# Reading mutations in a nanobody against a Streptomyces IPT/TIG protein

The target is an IPT/TIG domain-containing protein from Streptomyces.

Target sequence, possibly a single domain of the protein: MPMSPNRGPTAGGTLVTITGAYLAGTREVLFGSRPATHITQVSPTQVTAVSPAGNGVAGVTLITAAGVSNAAPFY

Starting nanobody, numbered sequentially along the chain: QVQLVESGGGLVQAGGSLRLSCAASGLTLSDYDTAWFRRAPGKEREFVAAISGIMGFTYYADSVKGRFTISRDHAKNTVSLQMNSLRPEDTAVYYCAARGPKYFLVVNLAEQYDYWGQGTRVTVSA

Computed backbone of the complex, before any changes:
């Protein structure tokens, strides 16, 4: 999976590790339409972020300097 | 063996519509990111639209947003591009491309797609 963990509580607060390519300059991590907090650029291939509160399955996408990423599910 | 085959290209007058189709064999498109790229004469390949594998999220270049719609049909294992309000600048060879969703990858970077079709020509006349 490109994201670990890929699930968390409805209250949010899960630290998620996101793995990919060309992730430098990530300015937003979106869980559906809801922004994550505490975005940390670990490397050009790895970003961490804290999940927001929410219900159901959210599609996670990154807004990076290179463009918008594909989506992965967060349960 | 993986194969992507585009169809639906042709000649159309400006303001008209065309529907392109990309049929896959050797992979299940609903598990893959699929994108359309195009190459106009004398220009580099440019991103048109993408649909994300598992989640089905759609993405569009600003130049086609509101006019083109990407969709997929799980039963037929196809991805389609409905092109409305066509303009002469939409004239290009349109390519279907696919990749596995192993990692977070930027949707509009052609070099990150593993499988490519041969292309279908679209000509939009004034």
């Amino acid at each position: 999976m490109p994201m670990s963990p890929n699930r968390g509580p409805t209250a949010g607060g899960t630290l998620v590790t996101i793995t990919g390519a060309y992730l430098a300059g990530t300015r937003e991590v979106l869980f559906g339409s809801r922004p994550a907090t505490h975005i940390t650029q670990v490397s050009p291939t790895q970003v961490t972020a804290v999940s927001p509160a929410g219900n159901g399955v959210a599609g996670v996408t990154l807004i990076t300097a290179a463009g918008v990423s594909n989506a992965a599910p967060f349960y | 063996q993986v194969q992507l085959v585009e169809s639906g290209g042709g000649l159309v007058q400006a303001g008209g519509s065309l529907r392109l189709s990309c049929a896959a064999s050797g992979l299940t498109l609903s598990d893959y990111d699929t994108a359309w790229f195009r190459r106009a004469p004398g220009k580099e390949r440019e991103f048109v639209a993408a649909i994300s594998g598992i989640m089905g999220f759609t993405y569009y270049a600003d130049s086609v947003k509101g006019r083109f719609t990407i969709s997929r049909d799980h039963a037929k294992n196809t991805v389609s591009l409905q092109m409305n309000s066509l303009r002469p600048e939409d004239t290009a060879v349109y390519y279907c491309a696919a990749r596995g969703p192993k990692y977070f990858l930027v949707v509009n970077l052609a070099e990150q797609y593993d499988y490519w079709g041969q292309g279908t020509r679209v000509t939009v006349s004034a």

Every structure and binding outcome here comes from computation, not measurement.

## 1. F104L and Q112W

If we swap F104L and Q112W into the binder's CDR3, is it predicted to hold the target any differently?

Prediction: Yes, it holds less well. Position 104 loses its aromatic ring, while 112 gains a bulky one. Neither the mutant nor the start can be placed reliably on the target, so contacts cannot explain the result. The start remains the template, meaning the best design so far, on which each mutant is built.

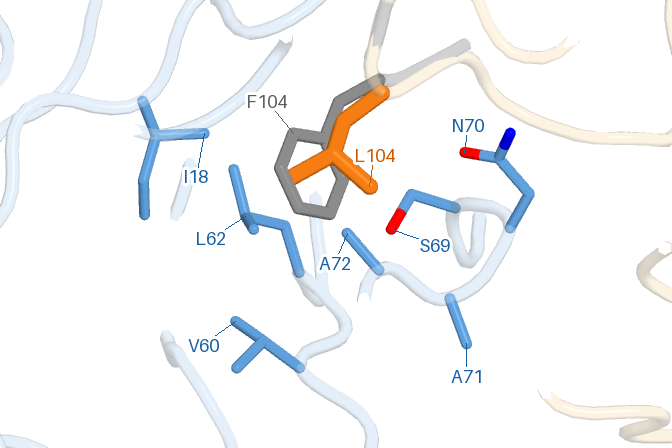
Binder mutation F104L near target I18, V60 and L62, with the old side chain gray, the new one orange and target residues blue. In every panel, a dashed line is a polar contact in that particular model; the description keeps to bonds found in a majority of the models.

## 2. F104Y and V106W

How does the CDR3 mutant with F104Y and V106W compare with the template in predicted affinity?

Prediction: It falls short. Both side chains grow, one by a hydroxyl and the other into a double ring. We still have no dependable arrangement of the complex, so we cannot tell whether the extra bulk is to blame. Neither mutation stays.

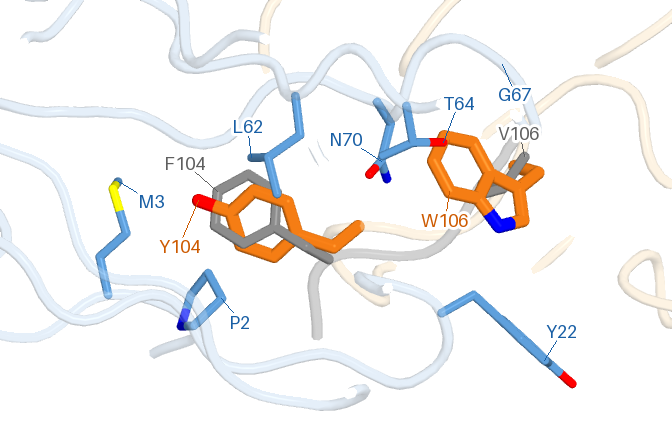
F104Y and V106W beside target M3, Y22, L62 and G67.

## 3. F57Y

Where should F57Y, in CDR2, rank against the template in modelled binding?

Prediction: Above it. The binder now settles into a defined position, with its Y57 ring against target G59, T61 and A71 and a hydrogen bond to the G59 backbone. Glycine has no side chain to shield its backbone, so the added hydroxyl plausibly finds an accessible anchor there. F57Y enters the template.

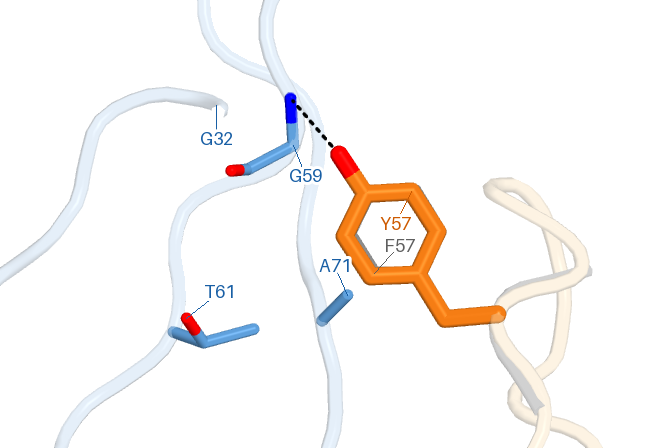
F57Y among target G32, G59, T61 and A71.

## 4. D33N and L105F

With D33N in CDR1 and L105F in CDR3, does the computed grip change?

Prediction: Yes, it tightens. Binder N33 still rests against target N70, though without the hydrogen bond that aspartate makes. Binder F105 keeps its backbone hydrogen bonds to target N70 and lies against that residue, whereas leucine leans on target A21. Binder F104 also gains contact with N70, while binder Y103 loses a backbone hydrogen bond to it.

Closer packing around this asparagine may help, as may removing a charge, but we cannot separate the mutations. Both are carried forward.

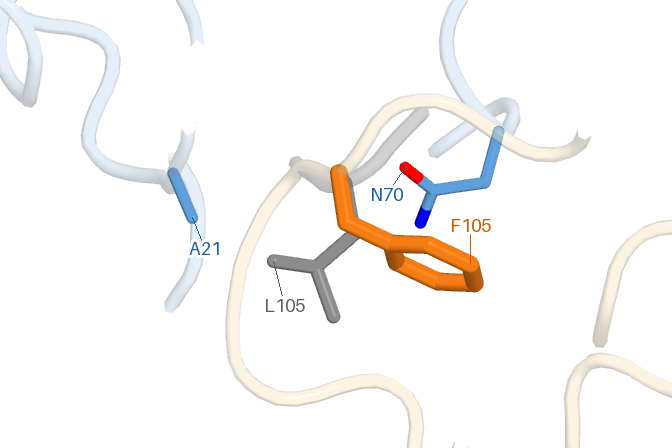
L105F next to target A21 and N70.

## 5. Y57D and F105H

How does the expected affinity of Y57D with F105H compare with the template's?

Prediction: It falls far short. Aspartate replaces the ring covering target G59, T61 and A71 with a short, charged group, and histidine brings a more polar ring to the position beside target N70. The mutant has no reliable placement, so lost packing is only a likely explanation. The template stands.

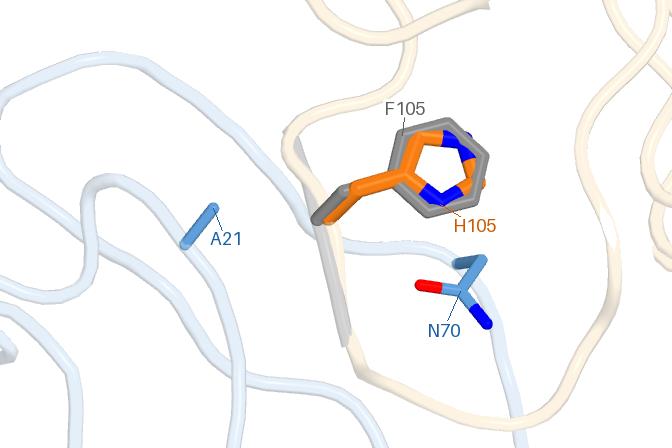
F105H with target A21 and N70.

## 6. Y103F and F105K

How should the CDR3 pair Y103F and F105K rank in predicted binding?

Prediction: Far below the template. Binder Y103, which touches target T19, loses its hydroxyl, and the ring against target N70 becomes a flexible, charged chain. Lysine is the more drastic change, but the complex becomes uncertain and either mutation could contribute. We keep neither.

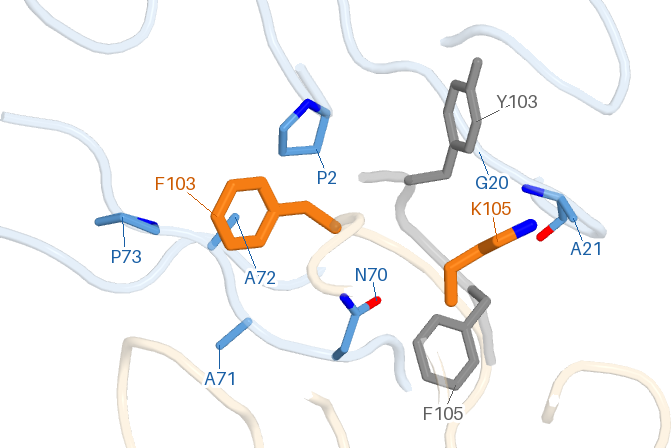
Y103F and F105K, laid onto the template's pose, near target G20, A21 and N70.

## 7. N33E

If we introduce N33E in CDR1, does the modelled binder hold on any differently?

Prediction: Yes, its hold weakens. Glutamate touches target N70 just as asparagine does, so the contacts do not explain the drop. Its length or charge may be unwelcome; a cost for charge would also fit the earlier gain when aspartate is replaced. Binder N33 stays.

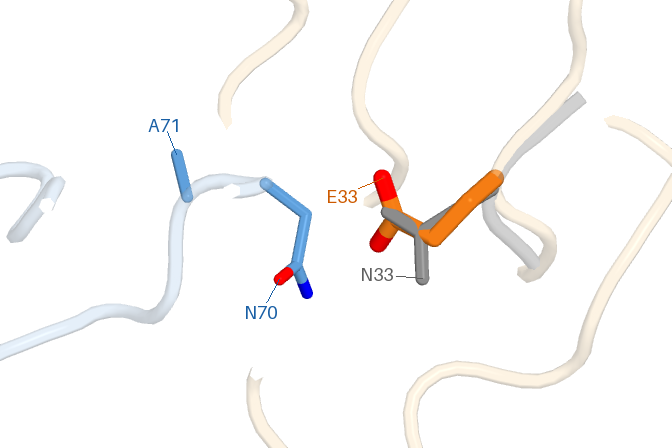
N33E beside target N70 and A71.

## 8. Y103R and F105R

How does a mutant carrying Y103R and F105R compare in computed affinity?

Prediction: It trails the template by a wide margin. The aromatic residues meeting target T19 and N70 both become long and positively charged, and no clear binding arrangement remains. Those target residues are neutral, so the arginines may find nothing to offset the cost of burying charge. The template is unchanged.

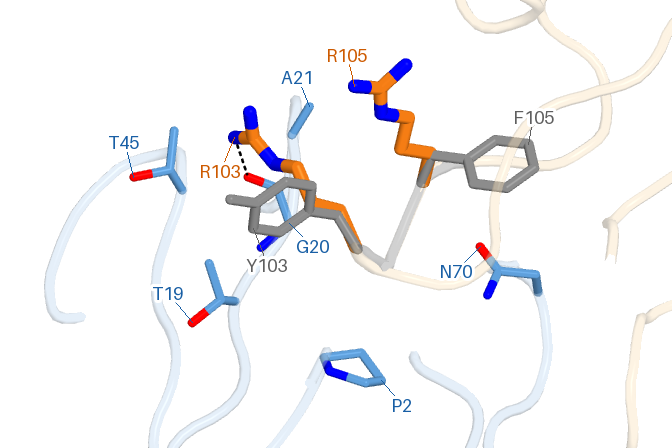
Y103R and F105R around target T19, G20, A21 and N70.

## 9. Y57W

Where does Y57W belong relative to the template in expected binding?

Prediction: Far below it. Tryptophan still reaches target G59 and A71, but loses the hydrogen bond to G59 and the contact with target T61. Nearby, binder M55 comes away from target G59, A71 and A72, although binder F104 picks up A71.

The larger ring seems both to miss the anchor and to disturb its CDR2 neighbour. We retain tyrosine.

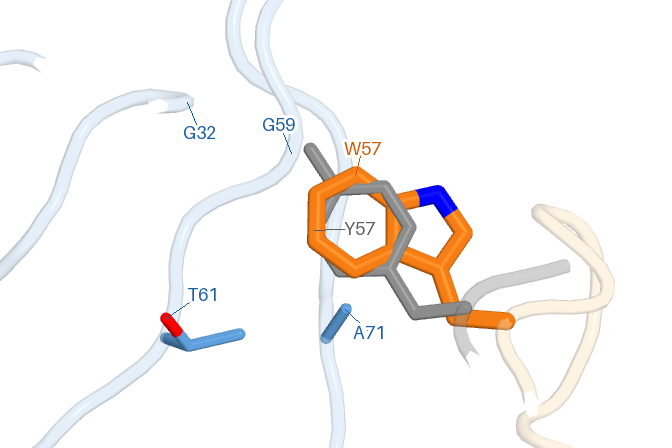
Y57W among target G32, G59, T61 and A71.

## 10. Y103L and N108D

Do Y103L and N108D, both in CDR3, alter the predicted hold?

Prediction: Yes, it becomes much weaker. Leucine removes the ring beside target T19. Aspartate adds a charge where binder N108 only grazes target A66, G67 and V68, a stretch with no positive side chain. Either could be costly, but the mutant's placement is too uncertain to say. Both are dropped.

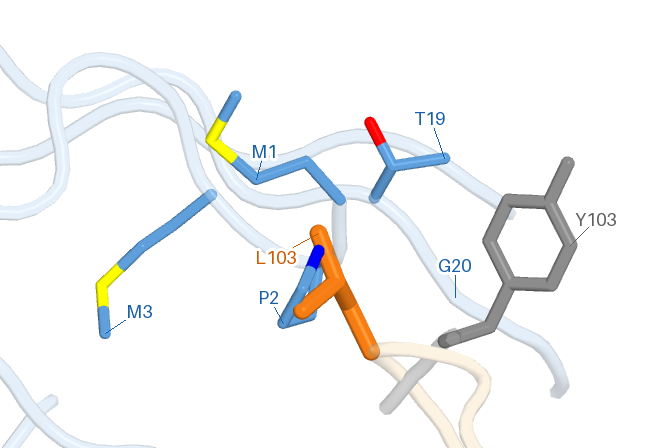
Y103L, overlaid on the template's pose, with target P2, T19 and G20.

## 11. F105P and L109I

How does the CDR3 pair F105P and L109I compare with the template in modelled affinity?

Prediction: It falls far behind. Binder F105 pairs its backbone with target N70, and proline, lacking an amide hydrogen, could disrupt that pairing. Isoleucine also reshapes the side chain meeting target Y22. Without a trustworthy model of the mutant, both remain possible causes. We keep the template.

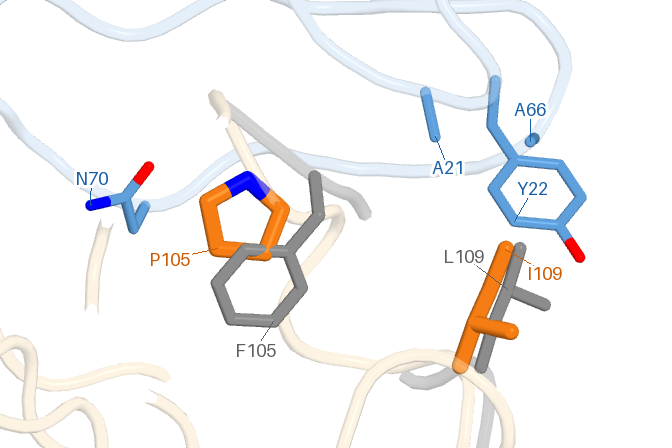
F105P and L109I near target A21, Y22, A66 and N70.

## 12. M55G and K102D

How should we rank M55G in CDR2 with K102D in CDR3 for predicted binding?

Prediction: Far beneath the template. Binder M55 spreads across target V57, G59, A71, A72 and P73, a nonpolar patch that glycine cannot cover. Binder K102 merely brushes target M1 and P2. Losing methionine looks the likelier cause, but the charge reversal may matter too, and the mutant has no settled position. Neither is kept.

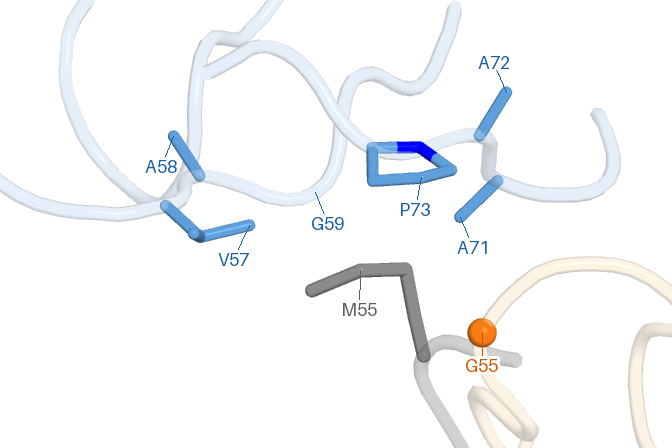
M55G facing target V57, G59, A71, A72 and P73.

## 13. V106P and Q112L

If we put V106P and Q112L into CDR3, is the binder expected to hold on differently?

Prediction: Yes, it holds on far better. Proline keeps valine's contacts with target A66 and G67 and adds target Y22. Leucine keeps glutamine's contact with Y22 and adds target A21. Elsewhere, binder Y103 regains its backbone hydrogen bond to target N70, binder F104 reaches target S69, and binder S52 trades a hydrogen bond to target A71 for packing.

Nonpolar side chains probably suit the Y22 ring, and proline may steady the loop. The credit belongs to the pair, and both join the template.

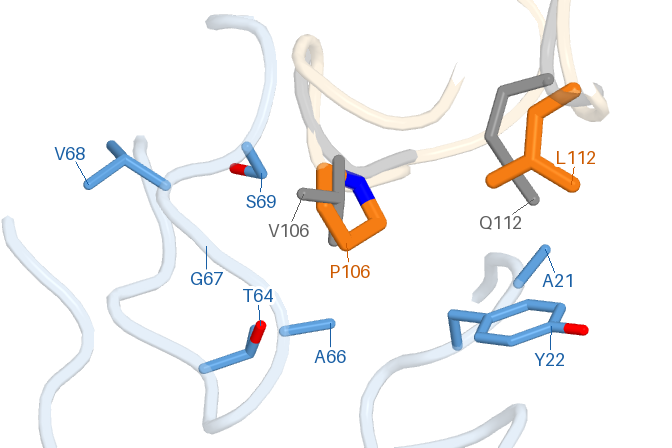
V106P and Q112L around target A21, Y22, A66 and G67.

## 14. P101G and F105L

How does the computed affinity of P101G with F105L compare with that of the new template?

Prediction: It falls far short. Binder L105 preserves the backbone bonds to target N70 but shifts its packing to target A21. Binder position 101 gives up its faint touch on target P2. Binder S52, F104 and L112 also lose packing against target A71, N70 and A21, respectively.

Glycine may loosen CDR3, or leucine may fit less well than phenylalanine. We adopt neither.

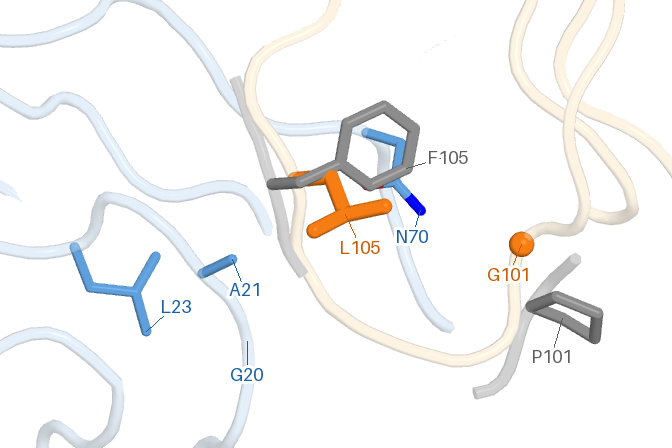
P101G and F105L with target G20, A21, L23 and N70.

## 15. F104W and L109Y

Where do F104W and L109Y together rank in modelled binding?

Prediction: Far below the template. Binder F104 sits in a largely hydrophobic pocket that includes target P2, M3, I18, V60, L62 and A72. Tryptophan stays there and adds a hydrogen bond to the V60 backbone, but loses target N70. Binder Y109 keeps target Y22 and reaches target A66, while binder N108 loses its hydrogen bond to the A66 backbone. Binder Y103 gains target P2.

New contacts need not mean a better fit, and either larger residue may crowd its surroundings. The template stays.

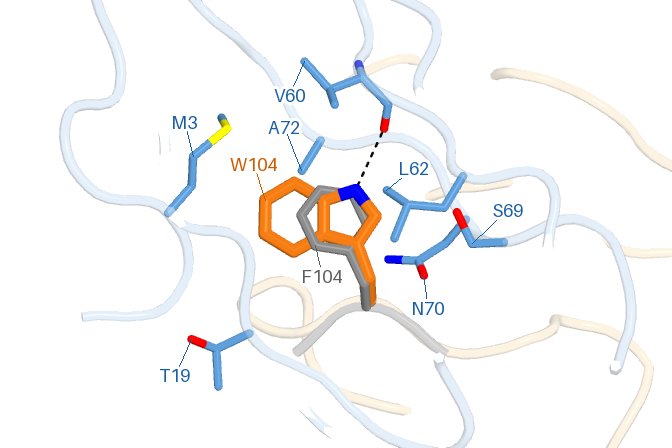
F104W among target M3, V60, L62, N70 and A72.

## 16. Y57F and F105G

With Y57F and F105G swapped in, does the predicted grip change?

Prediction: Yes, it loosens greatly. Binder F57 keeps the ring contacts but cannot hydrogen-bond to target G59. Binder G105 keeps the backbone bonds to target N70 but has no side chain to lay against it. Binder L112 also leaves target A21.

Binder R99 gains a hydrogen bond to target N70, and binder E111 meets target Y22, apparently without making up for those losses. Both mutations are set aside.

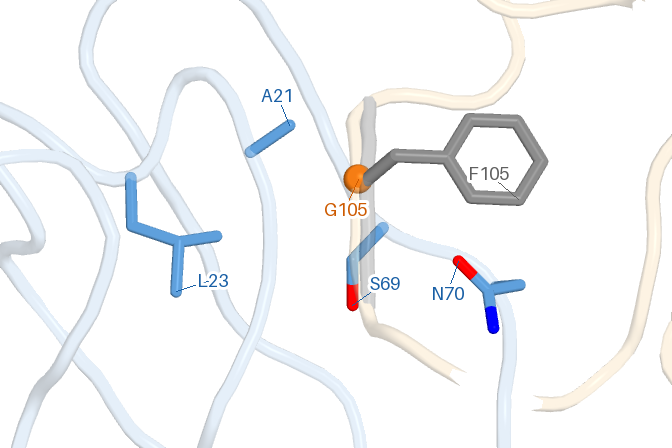
F105G beside target A21, L23, S69 and N70.

## What the target asks of a binder

The best design is mutant 13, carrying D33N, F57Y, L105F, V106P and Q112L. It is predicted to bind far better than the start.

Final sequence: QVQLVESGGGLVQAGGSLRLSCAASGLTLSDYNTAWFRRAPGKEREFVAAISGIMGYTYYADSVKGRFTISRDHAKNTVSLQMNSLRPEDTAVYYCAARGPKYFFPVNLAELYDYWGQGTRVTVSA

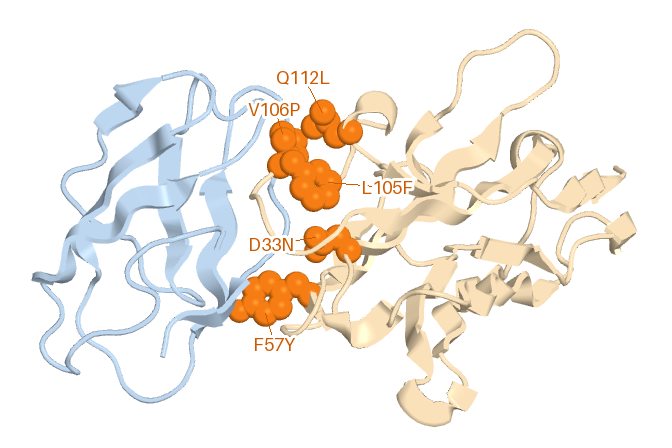
The final complex, with the target pale blue, the binder pale orange and side chains that differ from the start as orange spheres.

The predictions favor a CDR3 that pairs backbone to backbone with the target: binder F104 with target T19 and A21, binder F105 with target N70, and binder V107 with target V68. On that frame, they favor phenylalanine at 104 in the hydrophobic pocket, another at 105 against target N70, and tyrosine at 103 beside target T19. Nonpolar binder P106, L109 and L112 gather around target Y22, while binder N108 bonds to the target A66 backbone. These side-chain preferences come from paired mutations, so their individual weights are uncertain.

Single mutations give firmer support for tyrosine at binder 57, whose hydroxyl reaches the target G59 backbone, and for neutral asparagine over glutamate at binder 33. Binder M55 covers the nonpolar patch between target V57 and P73, with binder S52 and Y59 supporting the stretch from target V68 to A71.

The predictions disfavor mutants that put charges in place of the interface rings, strip positions 55 or 105 to glycine, place proline at 105, or enlarge 57 or 104 to tryptophan. They favor neutral, closely fitting side chains that preserve the hydrogen bonds to the target's backbone.